Q: What is the starting design, and how does it sit on its target?

A: It is a nanobody, numbered sequentially along its chain, set against a DUF6916 domain-containing protein from Capsulimonas.

Target sequence: MSVTILLSHATAEDFSPLLNTEFSIATDDGGSAQVTLSDVKSVGVAMANARQPFVLTFTGTPGLVLPQRIYRISHPGVNDIEIFIVPIAATAQATTYEAIFS

Starting nanobody: QVQLQESGGGLVQAGGSLRLSCAASGNLSGVISMGWYRQAPGKEREFVASINYRDFTEYADSVKGRFTISRDNAKNTVYLQMNSLKPEDTAVYYCAVIKLSRRNPGSGYTYWGQGTQVTVSS

Backbone model:
Amino acid sequence: MSVTILLSHATAEDFSPLLNTEFSIATDDGGSAQVTLSDVKSVGVAMANARQPFVLTFTGTPGLVLPQRIYRISHPGVNDIEIFIVPIAATAQATTYEAIFS
Amino acid sequence: QVQLQESGGGLVQAGGSLRLSCAASGNLSGVISMGWYRQAPGKEREFVASINYRDFTEYADSVKGRFTISRDNAKNTVYLQMNSLKPEDTAVYYCAVIKLSRRNPGSGYTYWGQGTQVTVSS
């Protein structure tokens, strides 16, 4: 059974069950890149009538670094979502990205 | 709103160097990336370089090894050091800043400067 995530109301708890599972990121050429959700972290403090901010960390294979932009991401456990993803590290071992929900 | 002011453009001989600056002011909360785009006459605006909030840098292939982006957070300023300039680098260079929307993390806003002309003569 898949879970529906509405981005404007999404919380860290919506993503915690998906830790260490693989997501597909749609690329412009009609293909996809595979990344693993490697961290979900609440940050800062919630303002009145606002969600607690959080950051998702995705880890991909070394080599090709996806440029920062809005991507459609897919996972069998949730609806497709479009989120802004930025690269934050590229080493011989991995590429690392963040998505900020503030 | 965000206000961007570019400077440092001008006329330079091929093989020369220029340093562009972009000073940002206004409400900078939520800025995730600052960078440079360029537009030559008759062409689409194209990406040149960016630096994000984690200091990760990206460059267009055509400028890798010749251009370096950096920033000074105390001054809210981003710089583009352009070395080994070629006539093909002739363009208006635009500073750009990306802020994320608080209401929808799948959307954001790009703010643009007015541009500064770079002309590389052969």

All structures and outcomes here are predictions from a structural model, plausible but never measured. The binder's CDR2 lies along the target strand from Val86 to Ala90 and reaches target Glu98. CDR1 meets target Gln68 and Phe84, while CDR3 also rests on Phe84 and extends to Leu7 and Phe101. Each step alters the binder and is compared with the incumbent, the best design so far.

Q: The first step combines Phe56Trp and Gly108Val. Phe56, in CDR2, lies against target Val65, Pro87, Ile88, Ala89 and Ala90, while Gly108, in CDR3, has no stable contact. What is the consequence for binding?

A: Predicted binding becomes much stronger, and this design becomes the incumbent. Trp56 covers the same patch, and Val108 reaches target Phe84. Binder Leu100 shifts from Phe84 to target Ile100, and binder Pro105 trades Phe101 and a backbone hydrogen bond with Phe84 for target Ser8 and Arg51. Added nonpolar contact may explain the gain, but this step cannot separate the substitutions.

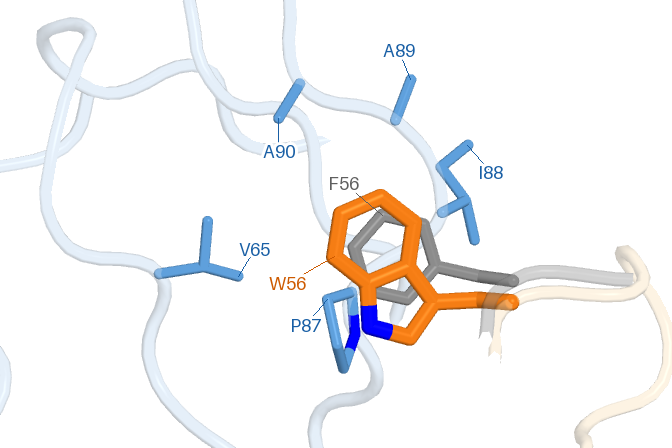
Phe56Trp beside target Val65 and Pro87 to Ala90, with the old side chain gray, the new one orange and target residues blue. Only one of the repeated predictions is pictured each time, with dashes for its possible hydrogen bonds; the discussion ignores those that don't recur across predictions.

Q: In CDR1, Gly30 makes no lasting contact and Ile32 rests on target Phe84. In which direction do Gly30Leu and Ile32Met push binding?

A: Upward, in the prediction, so both are carried forward. Leu30 grazes target Ser102, and Met32 spans target Phe84 and Ile100, while binder Pro105 leaves Arg51. Methionine's longer, flexible chain may suit this hydrophobic surface, though either substitution could be responsible.

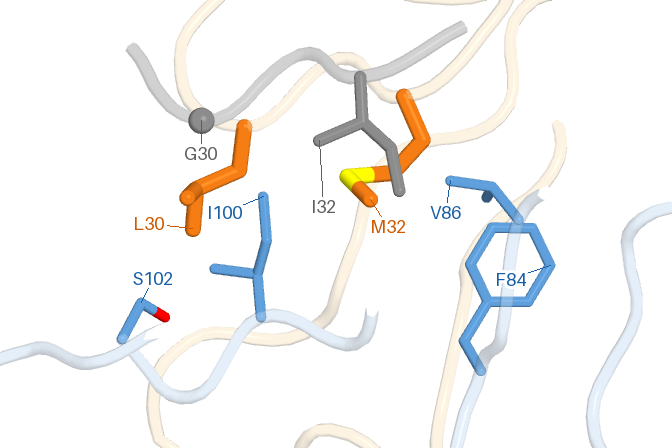
Ile32Met and Gly30Leu with target Phe84, Val86, Ile100 and Ser102.

Q: Arg103, in CDR3, only brushes target Leu7, Ser8 and Arg51. Does Arg103Gly strengthen or weaken the complex?

A: It weakens the modelled complex, and the incumbent stays. Gly103 makes a backbone hydrogen bond to target Ser102, but binder Met32 and Leu100 lose target Ile100, and binder Ile98 loses Phe84. Glycine may loosen the loop and so disturb packing elsewhere.

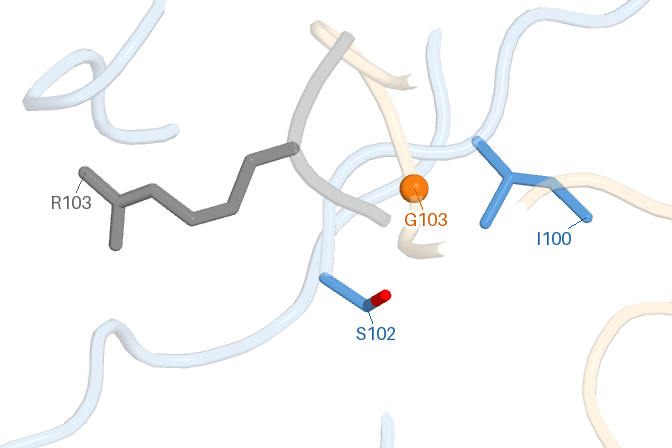
Arg103Gly near target Ile100 and Ser102, with the old binder laid onto the new pose.

Q: Glu58, in CDR2, leans on target Pro67 and, in the incumbent, hydrogen-bonds to the backbone of Gln68. How would you characterise the impact of Glu58Met on the bound state?

A: The bound state is predicted to be destabilised, so Glu58 remains. Methionine keeps the Pro67 contact but cannot replace the carboxylate's hydrogen bond, which is the likely cost.

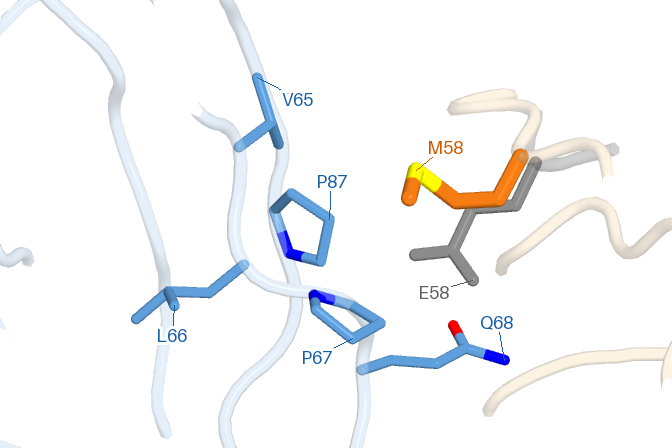
Glu58Met beside target Val65, Leu66, Pro67, Gln68 and Pro87.

Q: Trp56 covers target Val65 and Pro87 to Ala90. Does binding survive Trp56Glu intact?

A: No, it is expected to weaken sharply, and the incumbent stands. The variant has no reliable pose, so its contacts are unknown. A charged carboxylate is presumably a poor replacement for a broad ring on such a nonpolar patch.

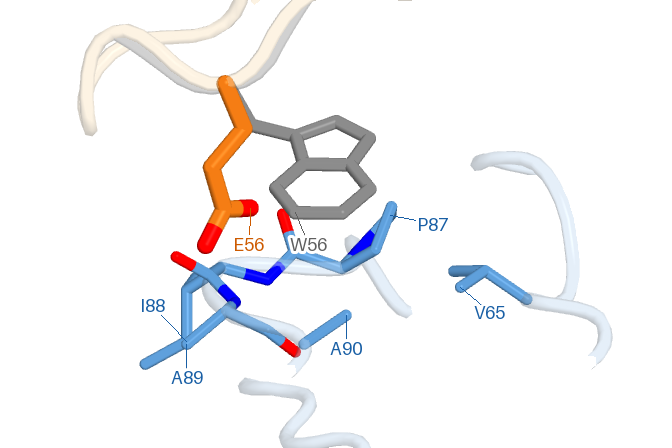
Trp56Glu laid onto the earlier design's pose, by target Val65 and Pro87 to Ala90.

Q: Leu30 skims target Ser102. Pro105, in CDR3, now sits against target Leu7, Ile83 and Phe101, with a backbone hydrogen bond to Phe84. What do Leu30Asp and Pro105Leu do to binding?

A: Computed binding becomes weaker, and neither is kept. Asp30 still skims Ser102. Leu105 holds Leu7 and Phe101 and adds Ser8 and Arg51, but loses Ile83 and the hydrogen bond. Proline's rigidity may help position that backbone, although the new charge at 30 could also contribute.

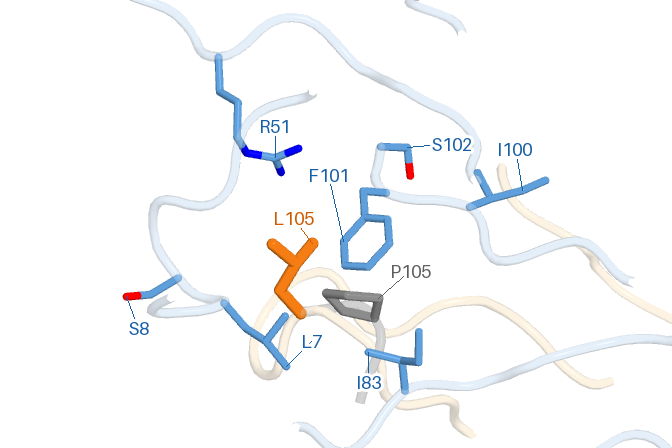
Pro105Leu among target Leu7, Ser8, Arg51, Ile83 and Phe101.

Q: Tyr53, in CDR2, lies on target Val86 and Ile100 and hydrogen-bonds to target Glu98. Ser107, in CDR3, just reaches target Ile70. Which way do Tyr53Asn and Ser107Gly move binding?

A: Steeply downward, by the prediction, leaving the incumbent in place. Asn53 holds no stable contact, while Gly107 still grazes Ile70. Losing tyrosine's ring and hydroxyl looks the likelier cause, though the substitutions come as a pair.

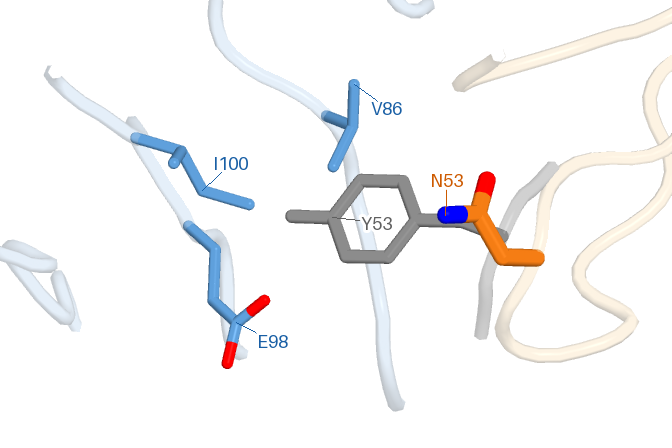
Tyr53Asn with target Val86, Glu98 and Ile100.

Q: Trp56Phe restores the original ring over target Val65 and Pro87 to Ala90, where Trp56 lies. Does it strengthen or weaken the complex?

A: Neither: predicted binding is about the same, and Trp56 stays. Phenylalanine touches the same residues, so either aromatic ring seems sufficient. This suggests that the first step's gain owes more to Val108, although the surrounding design has since changed.

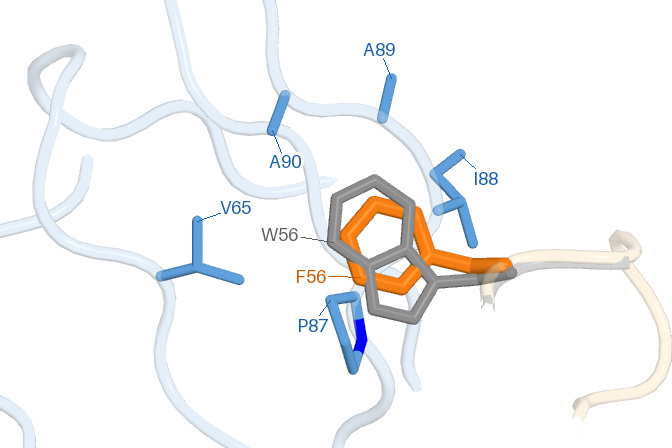
Trp56Phe against target Val65 and Pro87 to Ala90.

Q: Binder Leu100, in CDR3, now touches both Phe84 and Ile100 of the target. How does Leu100Ile affect the bound state?

A: The modelled bound state is greatly destabilised, so leucine is retained. The new isoleucine keeps Phe84 but loses target Ile100. These side chains are equally large and similarly hydrophobic, so shape probably matters: isoleucine branches closer to the backbone and may be unable to bridge the two.

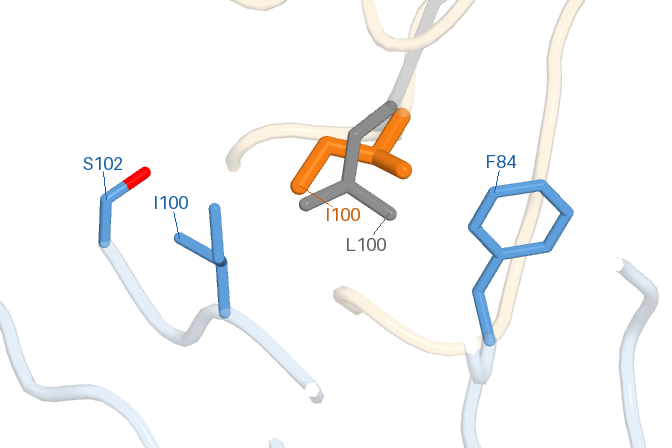
Binder Leu100Ile with target Phe84, Ile100 and Ser102.

Q: Ser33, in CDR1, hydrogen-bonds to target Gln68. Does binding come through Ser33Thr intact?

A: No, it weakens in the prediction, and Ser33 stays. Threonine keeps the hydrogen bond and even adds packing against Gln68, so the contacts do not explain the decline.

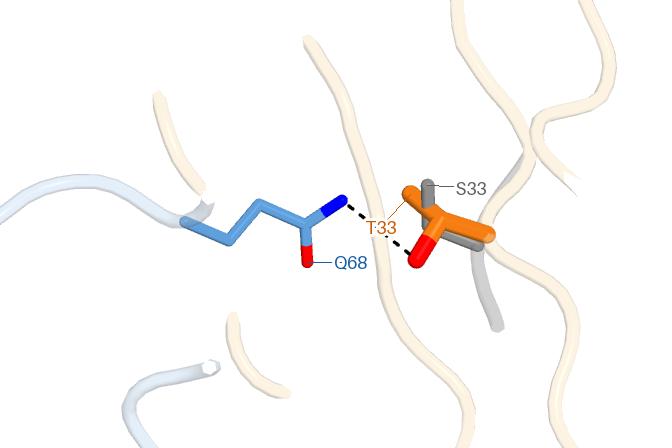
Ser33Thr next to target Gln68.

Q: Besides Ser33 and its bond to target Gln68, there is Ser50 in CDR2, which lightly touches the same residue. What follows for binding from Ser33Pro with Ser50Gly?

A: Predicted binding becomes far weaker, and both are discarded. No dependable pose emerges. Proline removes the bonding hydroxyl and restricts the backbone, while glycine adds flexibility, and either could unsettle the fit around Gln68.

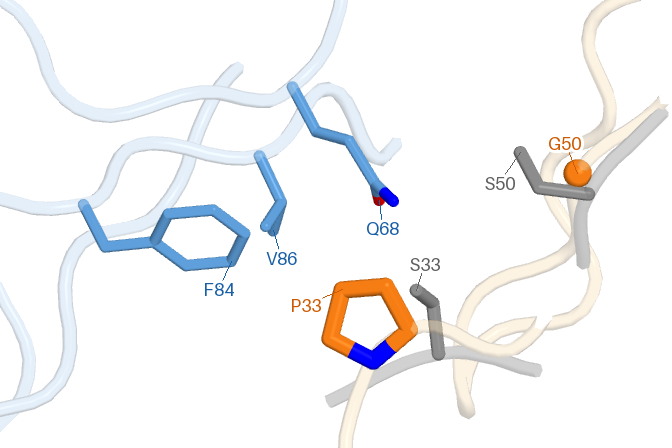
Ser33Pro and Ser50Gly laid onto the earlier design's pose, near target Gln68, Phe84 and Val86.

Q: Tyr53 engages target Val86, Ile100 and Glu98, and Pro105 engages target Leu7, Ile83, Phe101 and the Phe84 backbone. In which direction do Tyr53Gly and Pro105Arg push binding?

A: Far downward, according to the model, so the incumbent holds. The variant cannot be placed with confidence. Glycine strips away the ring, and arginine brings a long, charged chain to a largely nonpolar site. Either could account for the loss.

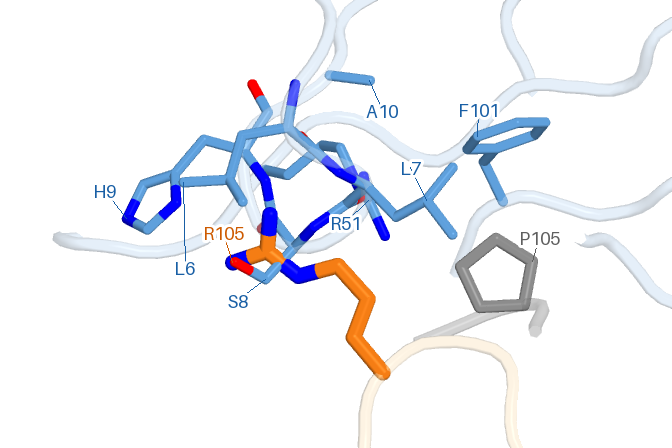
Pro105Arg laid onto the earlier design's pose, near target Leu7, Ser8, Arg51 and Phe101.

Q: Trp56 rests on target Val65 and Pro87 to Ala90, and binder Ser101, in CDR3, has only a glancing contact with target Ser102. Do Trp56Val and Ser101Glu strengthen or weaken the complex?

A: They are predicted to weaken it severely, and neither is adopted. The pose is uncertain. Valine is nonpolar but may be too small for a patch that phenylalanine and tryptophan both cover, though the charge at 101 may share the blame.

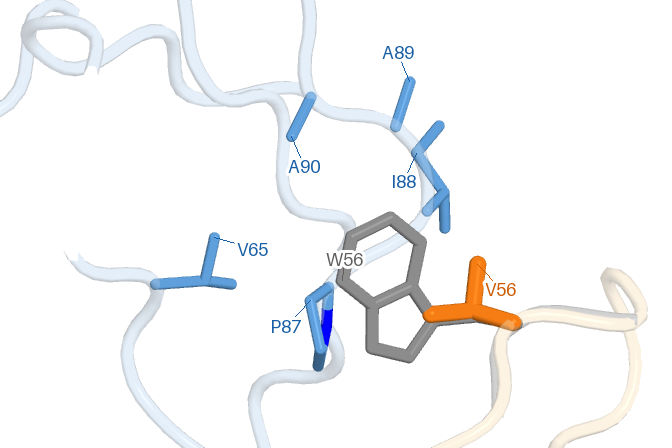
Trp56Val laid onto the earlier design's pose, by target Val65 and Pro87 to Ala90.

Q: Arg103 lies at the fringe of target Leu7, Ser8 and Arg51. What is the impact of Arg103Tyr on the bound state?

A: The computed bound state is stabilised, and this design becomes the incumbent. Tyr103 brushes the same residues plus target Ala50, while binder Ile98 slips from its packing on Phe84. Such light contacts explain little. Tyrosine may help by removing a positive charge near Arg51 while keeping a substantial side chain, which glycine lacks.

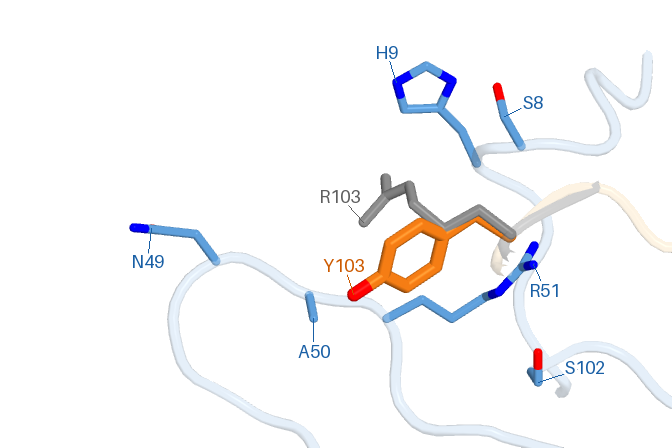
Arg103Tyr near target Ser8, Ala50, Arg51 and Ser102.

Q: Arg54, in CDR2, lies against target Ile88 and forms a salt bridge with target Glu98. Binder Ile98, in CDR3, now only grazes target Gln68 and Phe84. Does binding survive Arg54Tyr and Ile98His intact?

A: No, predicted binding weakens, and the incumbent stays. Tyr54 keeps Ile88 but loses the salt bridge, and His98 finds no steady partner, although binder Val108 gains target Ile70. The missing charge pair is a plausible cause, but it is not isolated.

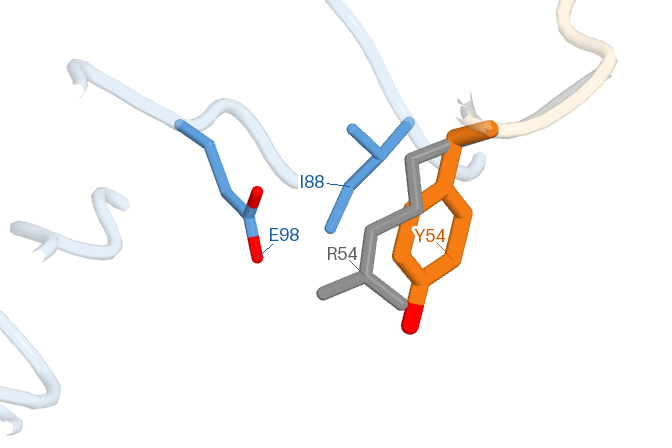
Arg54Tyr with target Ile88 and Glu98.

Q: Tyr53 covers target Val86 and Ile100 and bonds to target Glu98. What consequence does Tyr53Lys have?

A: Binding is expected to become much weaker, so tyrosine stays. Lysine could in principle pair with target Glu98, yet it makes no lasting contact, and binder Ile98 regaining Phe84 does not compensate. Together with the asparagine and glycine variants, this suggests that the site needs the ring's packing as well as a polar tip.

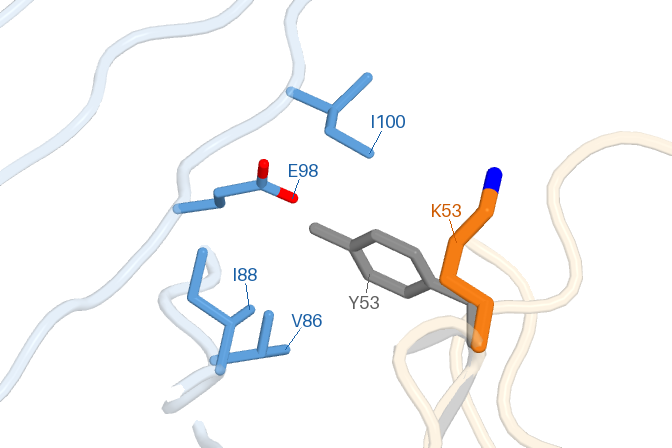
Tyr53Lys with target Val86, Ile88, Glu98 and Ile100.

Q: Binder Leu100 bridges target Phe84 and Ile100. Where does Leu100Asp send binding?

A: Sharply downward in the model, and it is not kept. Asp100 hydrogen-bonds to target Ser102 but loses both hydrophobic partners. Binder Leu30 also loses its packing on Ser102, and binder Pro105 loses Ile83 and its backbone bond to Phe84. The new polar bond apparently cannot replace leucine's nonpolar fit.

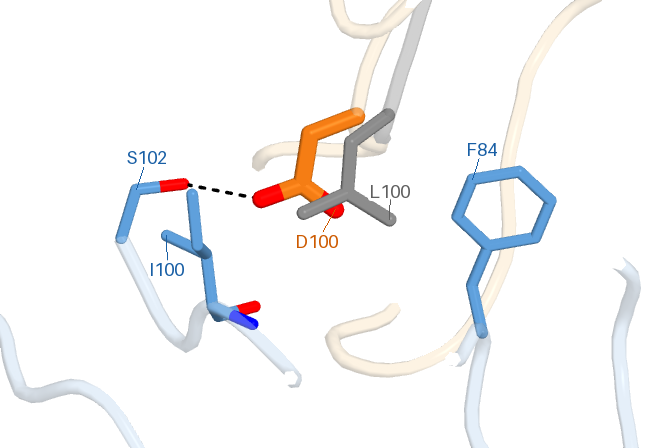
Binder Leu100Asp with target Phe84, Ile100 and Ser102.

Q: Asn52, in CDR2, hydrogen-bonds to the backbone of target Pro87. Does Asn52Ala strengthen or weaken the complex?

A: It greatly weakens the predicted complex, and Asn52 remains. No trustworthy pose is found. Alanine's side chain cannot hydrogen-bond, so the asparagine probably helps fix CDR2 against the target strand.

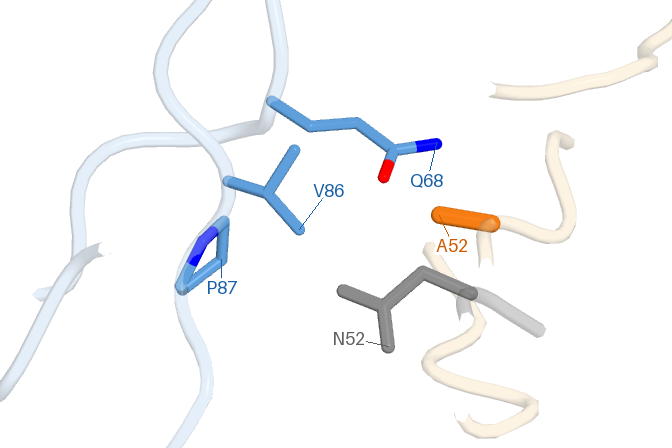
Asn52Ala near target Gln68, Val86 and Pro87.

Q: Which design is best overall?

A: The one carrying Gly30Leu, Ile32Met, Phe56Trp, Arg103Tyr and Gly108Val. Its predicted binding is far better than that of the starting design, and its interface is modelled with confidence.

Final nanobody: QVQLQESGGGLVQAGGSLRLSCAASGNLSLVMSMGWYRQAPGKEREFVASINYRDWTEYADSVKGRFTISRDNAKNTVYLQMNSLKPEDTAVYYCAVIKLSRYNPGSVYTYWGQGTQVTVSS

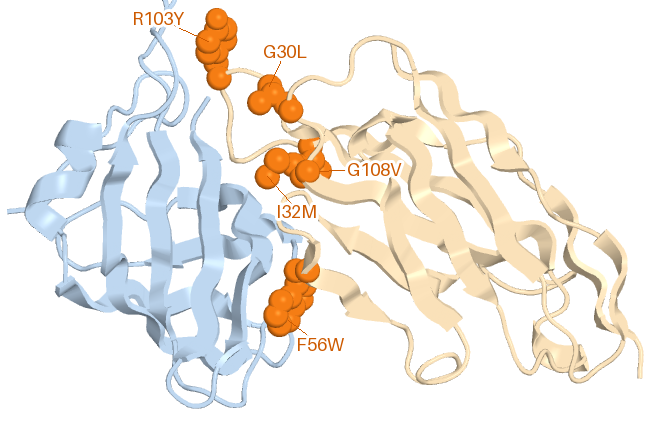
The whole final complex, with the target pale blue, the binder pale orange and side chains that differ from the start as orange spheres.

Q: What does this target want from a binder?

A: The predictions favor a CDR2 that combines rings with well-placed polar groups. That means tryptophan or phenylalanine at 56 over target Val65 and Pro87 to Ala90, and Tyr53 across target Val86, Ile100 and Glu98. Binder Asn52 and Glu58 supply hydrogen bonds to the target backbone, Ser33 in CDR1 bonds to Gln68, and Arg54 is probably worth keeping for its salt bridge.

Around target Phe84 and Ile100, they favor nonpolar side chains of the proper shape: leucine at binder position 100, with Met32 and Val108 as likely helpers. Binder Pro105 appears to suit the site by target Leu7 and Phe101, and tyrosine is preferred at 103.

They disfavor acids at binder positions 56 and 100, loss of the ring at 53, glycine at 103 and removal of the hydrogen-bonding groups at 52 and 58. Even conservative substitutions deserve caution, since Leu100Ile and Ser33Thr both lower predicted binding.